# A nanobody against the helical face of MT1309

A glutamate projected from a helix of the target, offering a negative charge beside a patch of mostly nonpolar side chains. The target was the uncharacterized protein MT1309 from Mycobacterium tuberculosis, possibly just one domain of it, and the binder was a nanobody. All structures, and all judgments of whether a mutation helped, hurt or preserved binding, were computed rather than measured.

Target sequence: AAIGLAVATAGTAGANTKDEAFIAQMESIGVTFSSPQVATQQAQLVCKKLASGETGTEIAEEVLSQTNLTTKQAAYFVVDATKAYCPQYASQLT

Starting nanobody: QLQLVESGGGLVQAGGSMRLSCAASGTISDKTMGWHRQAPGKQRELVARIISILTSYDDSVKGRFTISRDNTKNTVYLQMNSLKVEDTAVYYCAAGTRPGRSTDDDFYSYWGQGTQVTVSS

This is the structural model for those sequences.
Amino acid sequence: AAIGLAVATAGTAGANTKDEAFIAQMESIGVTFSSPQVATQQAQLVCKKLASGETGTEIAEEVLSQTNLTTKQAAYFVVDATKAYCPQYASQLT
Amino acid sequence: QLQLVESGGGLVQAGGSMRLSCAASGTISDKTMGWHRQAPGKQRELVARIISILTSYDDSVKGRFTISRDNTKNTVYLQMNSLKVEDTAVYYCAAGTRPGRSTDDDFYSYWGQGTQVTVSS
Repeated sequence: AAIGLAVATAGTAGANTKDEAFIAQMESIGVTFSSPQVATQQAQLVCKKLASGETGTEIAEEVLSQTNLTTKQAAYFVVDATKAYCPQYASQLT
Repeated sequence: QLQLVESGGGLVQAGGSMRLSCAASGTISDKTMGWHRQAPGKQRELVARIISILTSYDDSVKGRFTISRDNTKNTVYLQMNSLKVEDTAVYYCAAGTRPGRSTDDDFYSYWGQGTQVTVSS
């Protein structure tokens, strides 16, 4: 699959089905992103913060301070992003 | 005016287990819930907290304690396993509803009366 080299009129050029599944999961609880690229960038930022030693609860609190998401939406964003992009951290979240 | 009432404390031998309960007078599903403890002569410290499905723990209890909640019963639990004498303290349930850092004591607006846990060697 050619990612980033093709001009795409749809969301995920050369798409990663993991990205599509993550976005769909978030949409099912009322969270939308301005683009698929923003969605994956924000999800990967969760992984960076976990790798640096931040806890899931700290990341959720940061999300809540920067967005209008509910506590449930922020919590599920952290969990779903982790499961999709850095599953080695998922067991410590719950 | 949410009221929180802890129960389940008592005397237990080191290595034993105990479960604390925190009954809330109203809905807790949208709140950050925390268990704190205060040993004699020490400052009160956060032990565990839960935000929706996310949990986190103080390093001294990680792997031994588990926070959980039952939203249908408006109850939060702290399962404590492999108890040590150092876990001896009064344990408090607390709830916060405002944005902020739930590791800060002033984040929590509602506090229970506390329940004593004594771990004997």

Numbering runs sequentially along each chain, not by an antibody scheme. Every mutation was in the binder, and each variant was built on and compared with the baseline, the best design up to that point.

At the start, the binder's CDR2 loop supplied most of the interface. Its Ile53 and Leu54 lay across the target's Ala75, Tyr76, Val78, Val79 and Leu93, while its Arg49, Ile51 and Ser56 gathered around target Thr57. From CDR3, Ser102 hydrogen-bonded to the target's glutamate, Glu61.

## The nonpolar patch and target Glu61

S52Y+I53F+L54Y+S102T came out far behind in the prediction. The binder docked differently: Phe53 took over the patch that Leu54 had covered, Tyr54 moved toward target Glu61, and Tyr52 met target Tyr76 and Val79. Thr102 lost serine's hydrogen bonds to Glu61. Three new rings may have been too bulky for the original fit.

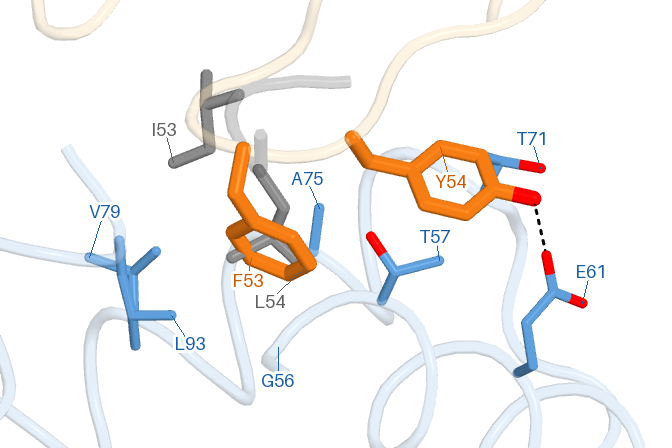
L54Y and I53F near target Thr57, Glu61, Val79 and Leu93, with old side chains in gray, new ones in orange and target residues in blue. Here and below, any dashes link polar atoms that lie close in one sampled model; some don't hold up in repeat predictions, and the text doesn't count them.

The predicted effect of D106P+F107Y was positive, and this pair entered the baseline. Tyr107 rested against target Glu61, whereas Phe107 had made no lasting contact, although binder Ser102 lost its bonds to that glutamate. Position 106 stayed clear of the target. Proline may have stiffened CDR3, but the two contributions were not separated.

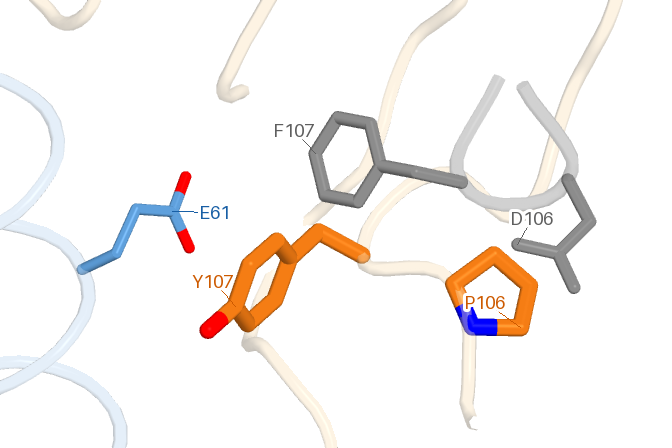
F107Y and D106P with target Glu61.

I51M+L54M+S56H+R98Y was far inferior by the score. No reliable docking emerged, so the new contacts could not be read. The variant had replaced two branched nonpolar side chains, the serine that hydrogen-bonded to target Thr57, and the arginine that bonded to the backbone of target Leu64 and Leu69. Any of these could have mattered.

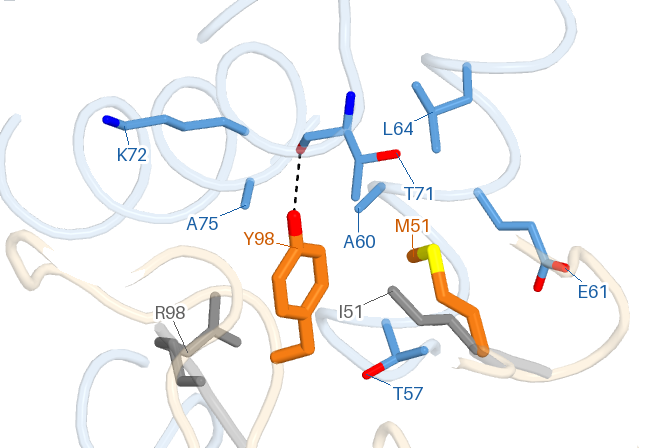
R98Y and I51M near target Thr57, Glu61 and Leu64, with the old binder laid onto the new pose.

T103V+D104N+Y107F came out behind in the prediction. Phe107 still lay against target Glu61, positions 103 and 104 remained unengaged, and binder Arg101 even gained a bond to the backbone of target Leu64. The contacts did not explain the decline.

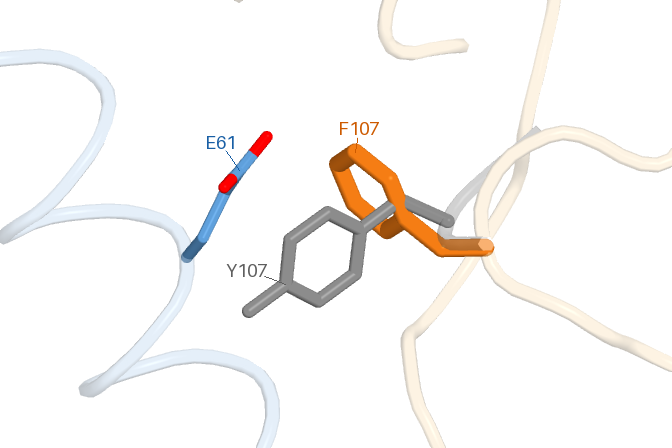
Y107F beside target Glu61.

## CDR1 and CDR3 around target Leu64

For T32H+I53L+L54Y, the predicted effect was strongly negative, and the binder's placement became uncertain. Thr32 had only grazed target Glu61 and Leu64, but Ile53 and Leu54 had covered the nonpolar patch. Altering their shapes was a plausible cause, since hydrophobic packing depends on close fit.

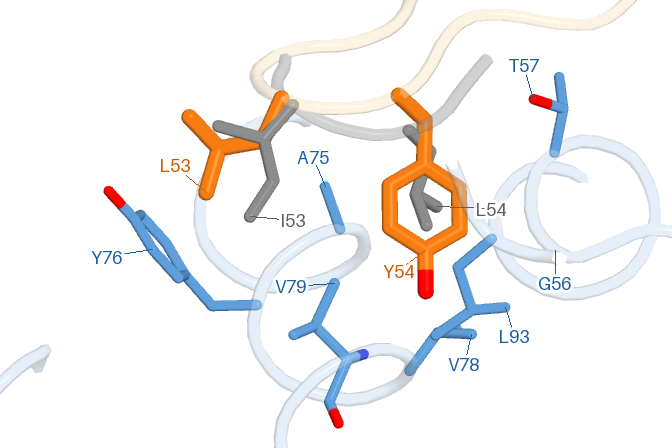
L54Y and I53L near target Ala75, Tyr76, Val79 and Leu93.

K31S+T32I+T97I came out slightly ahead in the prediction and was carried forward. Ile32 settled against target Leu64 and Glu61, which threonine had scarcely reached. Ser31, like the lysine before it, only brushed target Thr71, and Ile97 made no lasting contact. A larger nonpolar side chain beside Leu64 was a reasonable explanation, though T32I was never tried alone.

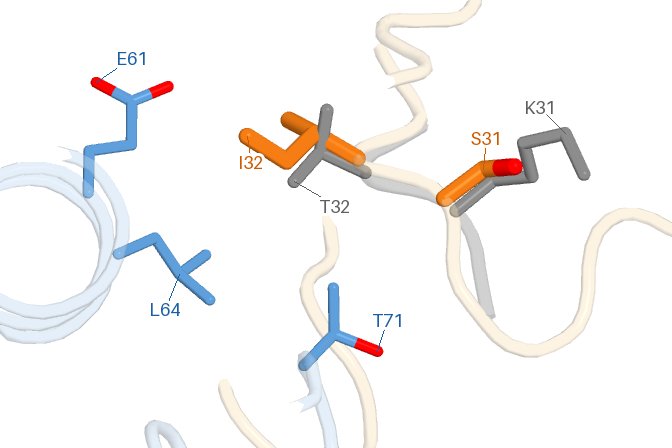
T32I and K31S with target Glu61, Leu64 and Thr71.

D104F was probably inferior by the score. Neither side chain engaged the target, but binder Ile32 lost contact with target Glu61, and binder Leu54 with target Val79, while other contacts formed. Any effect was presumably indirect.

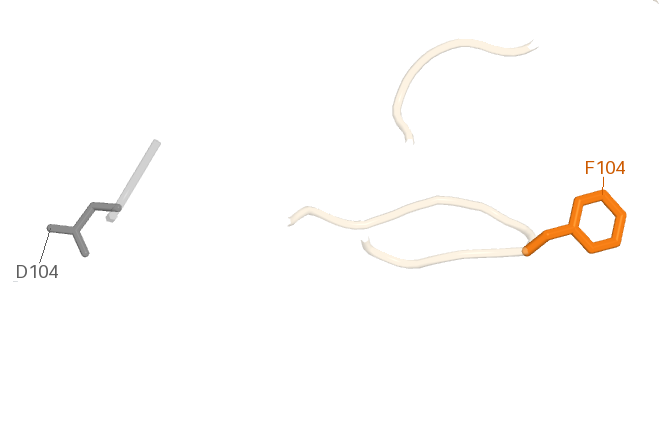
D104F, with the old binder laid onto the new pose and no target residue near enough to draw.

P99R+R101G+T103I had a negative predicted effect. Arg101 had leaned on target Asn68 and Thr70, whereas Gly101 hardly reached target Ser65. Residue 103 shifted from target Gln66 and Thr67 to Ser65, and residue 99 stayed unengaged. Removing a proline and adding a glycine may also have loosened CDR3.

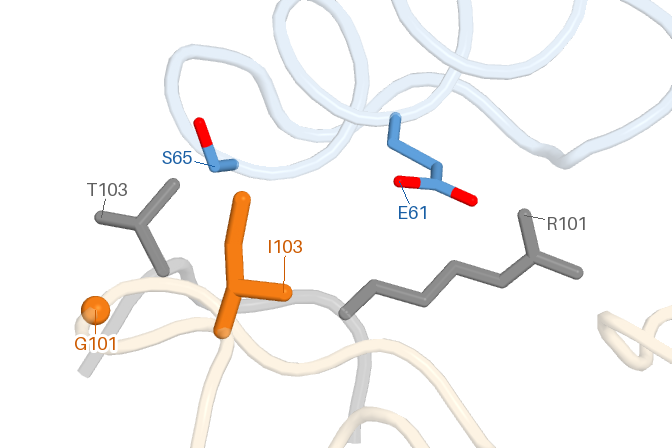
T103I and R101G near target Glu61 and Ser65, with the old binder overlaid on the new pose.

## CDR2 and the target's Thr57 and Thr71

S29Y+R49H+I53W+L54M fell far behind in the prediction, with no dependable docking. Ser29 had been peripheral, but Arg49 had formed a salt bridge with target Glu61, which a shorter, mostly neutral histidine would struggle to replace. Both residues on the nonpolar patch changed too, so no single mutation could be blamed.

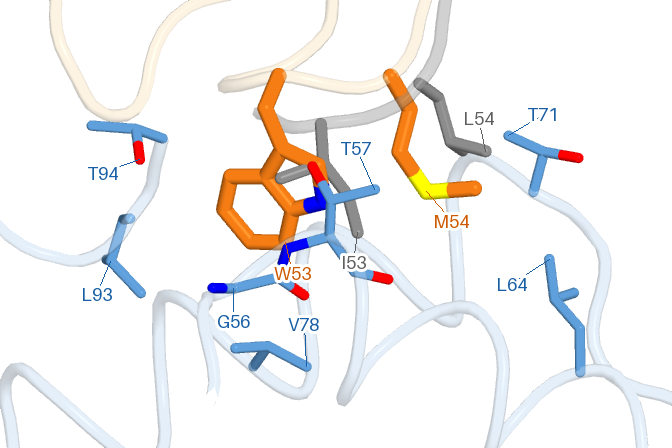
I53W and L54M near target Thr57, Val78 and Leu93, with the old binder laid onto the new pose.

D30Q+T55S+S56L was far inferior by the score. Gln30 kept the hydrogen bonds to target Thr71 but left target Thr70, and Ser55 kept the backbone pairing with target Leu93. Leu56 still touched target Thr55 and Thr57 but had no hydroxyl to bond with the latter. That loss may have contributed, as may binder Arg49's loss of packing against Thr57.

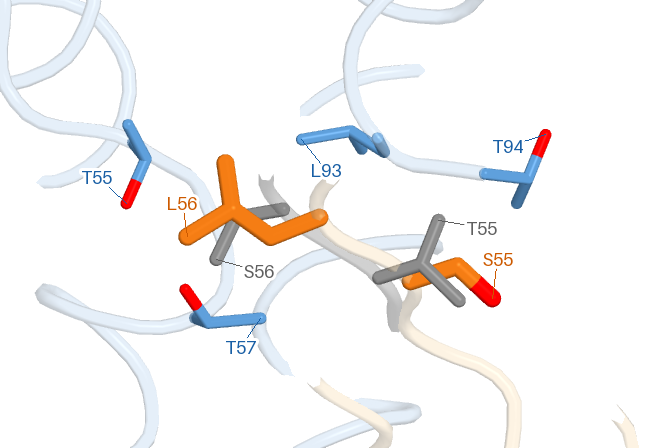
T55S and S56L with the target's Thr55, Thr57, Leu93 and Thr94.

I51W alone had a strongly negative predicted effect. Ile51 had fitted against target Thr57 and Thr71, and with tryptophan the binder could not be placed reliably. The space was probably too tight for an indole ring.

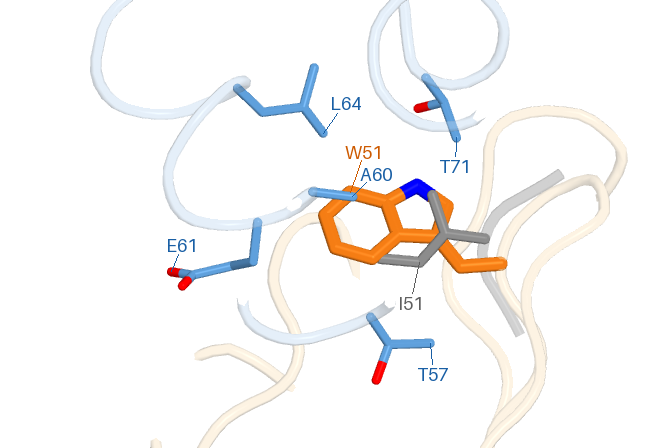
I51W among target Thr57, Ala60, Glu61, Leu64 and Thr71.

S29E+I51D+L54Y+T55F came out far behind in the prediction, again without a trustworthy arrangement. A charge replaced the binder's nonpolar Ile51, and rings replaced its Leu54 and its Thr55, whose backbone had paired with target Leu93. Burying a carboxylate is costly, but crowding was an equally possible cause.

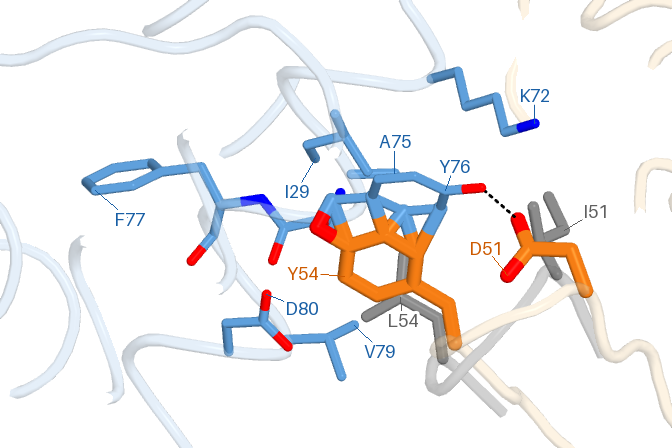
L54Y and I51D near target Lys72, Tyr76 and Val79, with the old binder overlaid on the new pose.

By the score, S31L+S52A+T103L was far inferior. Positions 31 and 52 only skimmed the target before and after. Leu103 gave up threonine's contacts with target Gln66 and Thr67, and binder Asp30 traded its side-chain bonds to target Thr71 for one from its backbone. These shifts may have contributed, but did not clearly explain so large a drop.

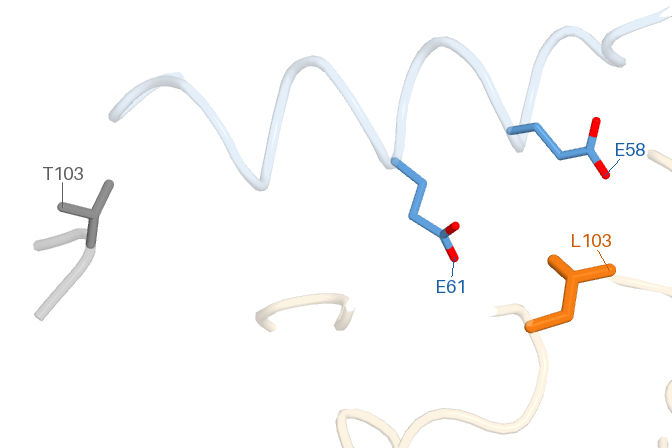
T103L near target Glu58 and Glu61, with the old binder laid onto the new pose.

S52D+R98T+Y108K+S109Y had a slightly positive predicted effect and became the baseline. Asp52 lay against target Lys72 and Ala75, which serine had merely brushed. The nearby positive charge may have suited it, although no salt bridge appeared. Tyr109 gained a hydrogen bond to target Glu61, Lys108 stayed unengaged, and Thr98 lost arginine's bond to the backbone of target Leu64.

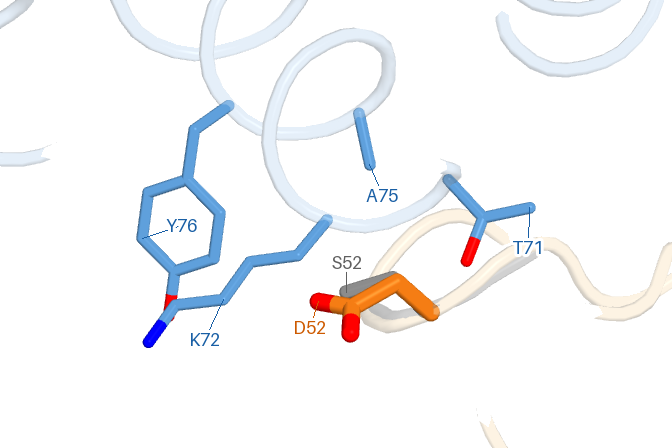
S52D with target Thr71, Lys72, Ala75 and Tyr76.

I32R+I51L came out about level in the prediction and was not kept. Arg32 formed a salt bridge with target Glu61 while still touching Leu64, and Leu51 exchanged target Thr57 for Ala60 and Ala75. Binder Asp30 lost its side-chain bonds to target Thr71, so gains and losses may have cancelled.

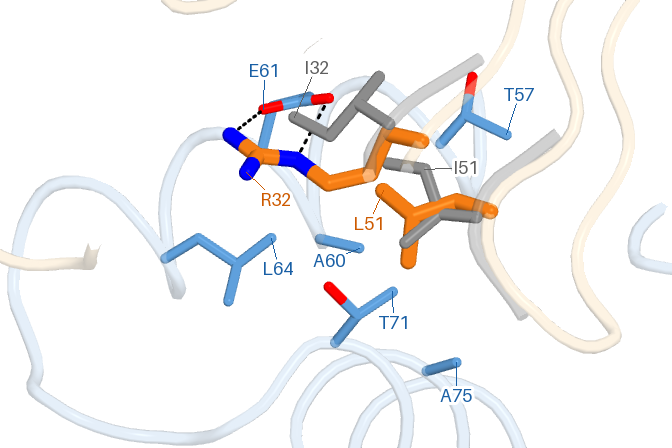
I51L and I32R near target Thr57, Glu61, Leu64 and Ala75.

The predicted effect of T55N was roughly neutral, leaving the baseline unchanged. Asn55 preserved the backbone pairing with target Leu93 and added a bond to the backbone of target Thr94. An interaction made through the main chain plausibly tolerated this exchange of small polar side chains.

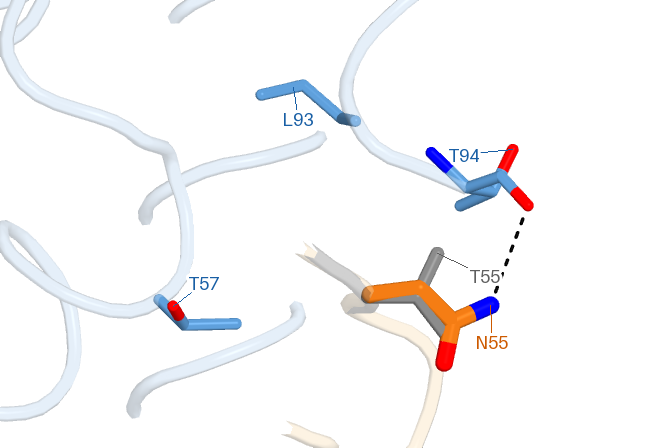
T55N with target Thr57, Leu93 and Thr94.

## The target's backbone from Leu64 to Thr71

D30N was slightly superior by the score and was adopted. Asn30 hydrogen-bonded to both the side chain and backbone of target Thr71, as aspartate had, while binder Tyr107 gained contacts with target Glu61. A neutral amide may have made the same bonds at a lower cost of shedding water.

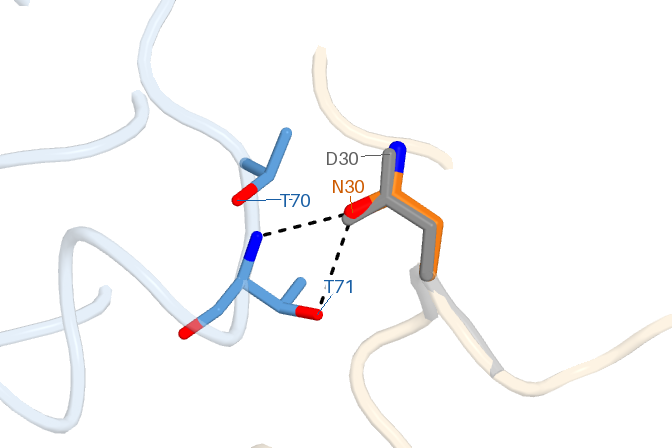
D30N beside target Thr70 and Thr71.

N30D+D52A+T98R+Y107F finished about even in the prediction, so the baseline stood. Asp30 kept the bonds to target Thr71, Ala52 drew away from target Lys72 and Ala75, and Phe107 moved from target Glu61 to Leu64. Arg98 bonded to the backbone of target Leu64 and Thr67, where threonine had simply rested against Leu64.

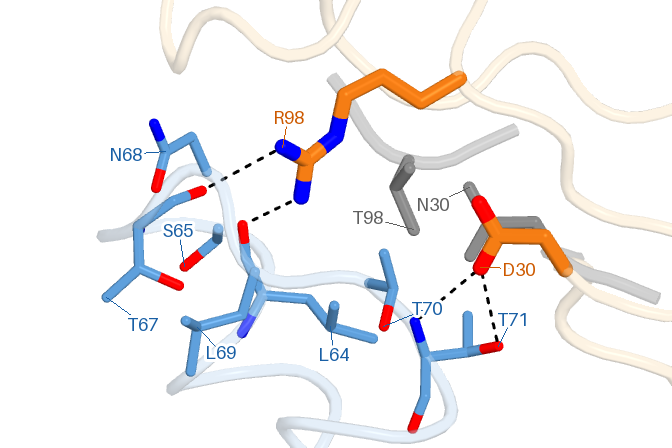
T98R and N30D with target Leu64, Thr67, Thr70 and Thr71.

T98R by itself came out ahead in the prediction and became the baseline. Arg98 again reached the backbone of target Leu64 and Thr67, and its long side chain, tipped with hydrogen-bond donors, probably suited the carbonyls there. This suggested that the other three mutations in the preceding variant had together offset its benefit. It also showed that a mutation kept as part of a group, as R98T had been, could be worth reversing.

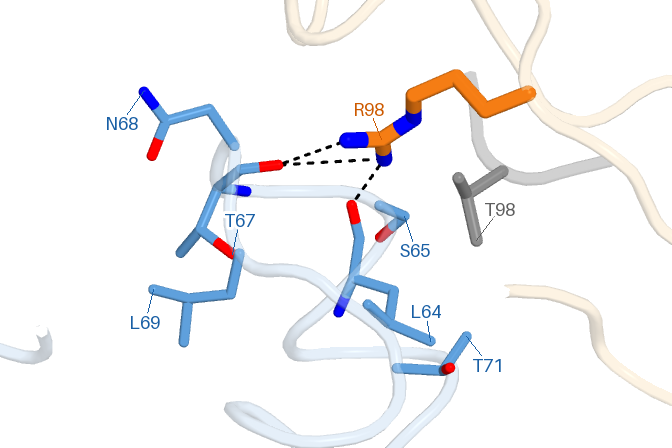
T98R with target Leu64, Ser65, Thr67 and Leu69.

## The whole interface

This last baseline was the best design overall and came out far ahead of the start in the prediction. It carried D30N+K31S+T32I+S52D+T97I+D106P+F107Y+Y108K+S109Y, and its modelled interface was confident.

Final nanobody: QLQLVESGGGLVQAGGSMRLSCAASGTISNSIMGWHRQAPGKQRELVARIIDILTSYDDSVKGRFTISRDNTKNTVYLQMNSLKVEDTAVYYCAAGIRPGRSTDDPYKYYWGQGTQVTVSS

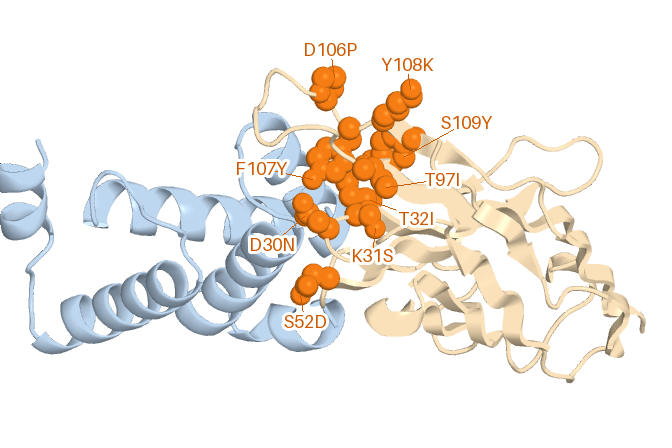
The final complex, with the target in pale blue, the binder in pale orange and side chains that differ from the start as orange spheres.

The predictions favored a conserved CDR2 core. The binder's Ile53 and Leu54 covered the target's nonpolar patch, and position 51 carried a medium aliphatic side chain. Around them, Arg49 paired with target Glu61, Ser56 bonded to target Thr57, and a small polar residue at 55 paired its backbone with target Leu93.

At the edges, single mutations supported binder Arg98 for the target's backbone at Leu64 and Thr67 and, more modestly, binder Asn30 for target Thr71. The binder's Ile32 and Tyr107 near target Glu61 and Leu64, and its Asp52 beside target Lys72, were favored only within groups.

The predictions argued against tryptophan at binder position 51 and against rebuilding several core positions at once. Every variant that replaced the binder's Leu54 or Ser56 fell far behind, though always alongside other mutations. What they favored was keeping that core's shape and refining the contacts around it.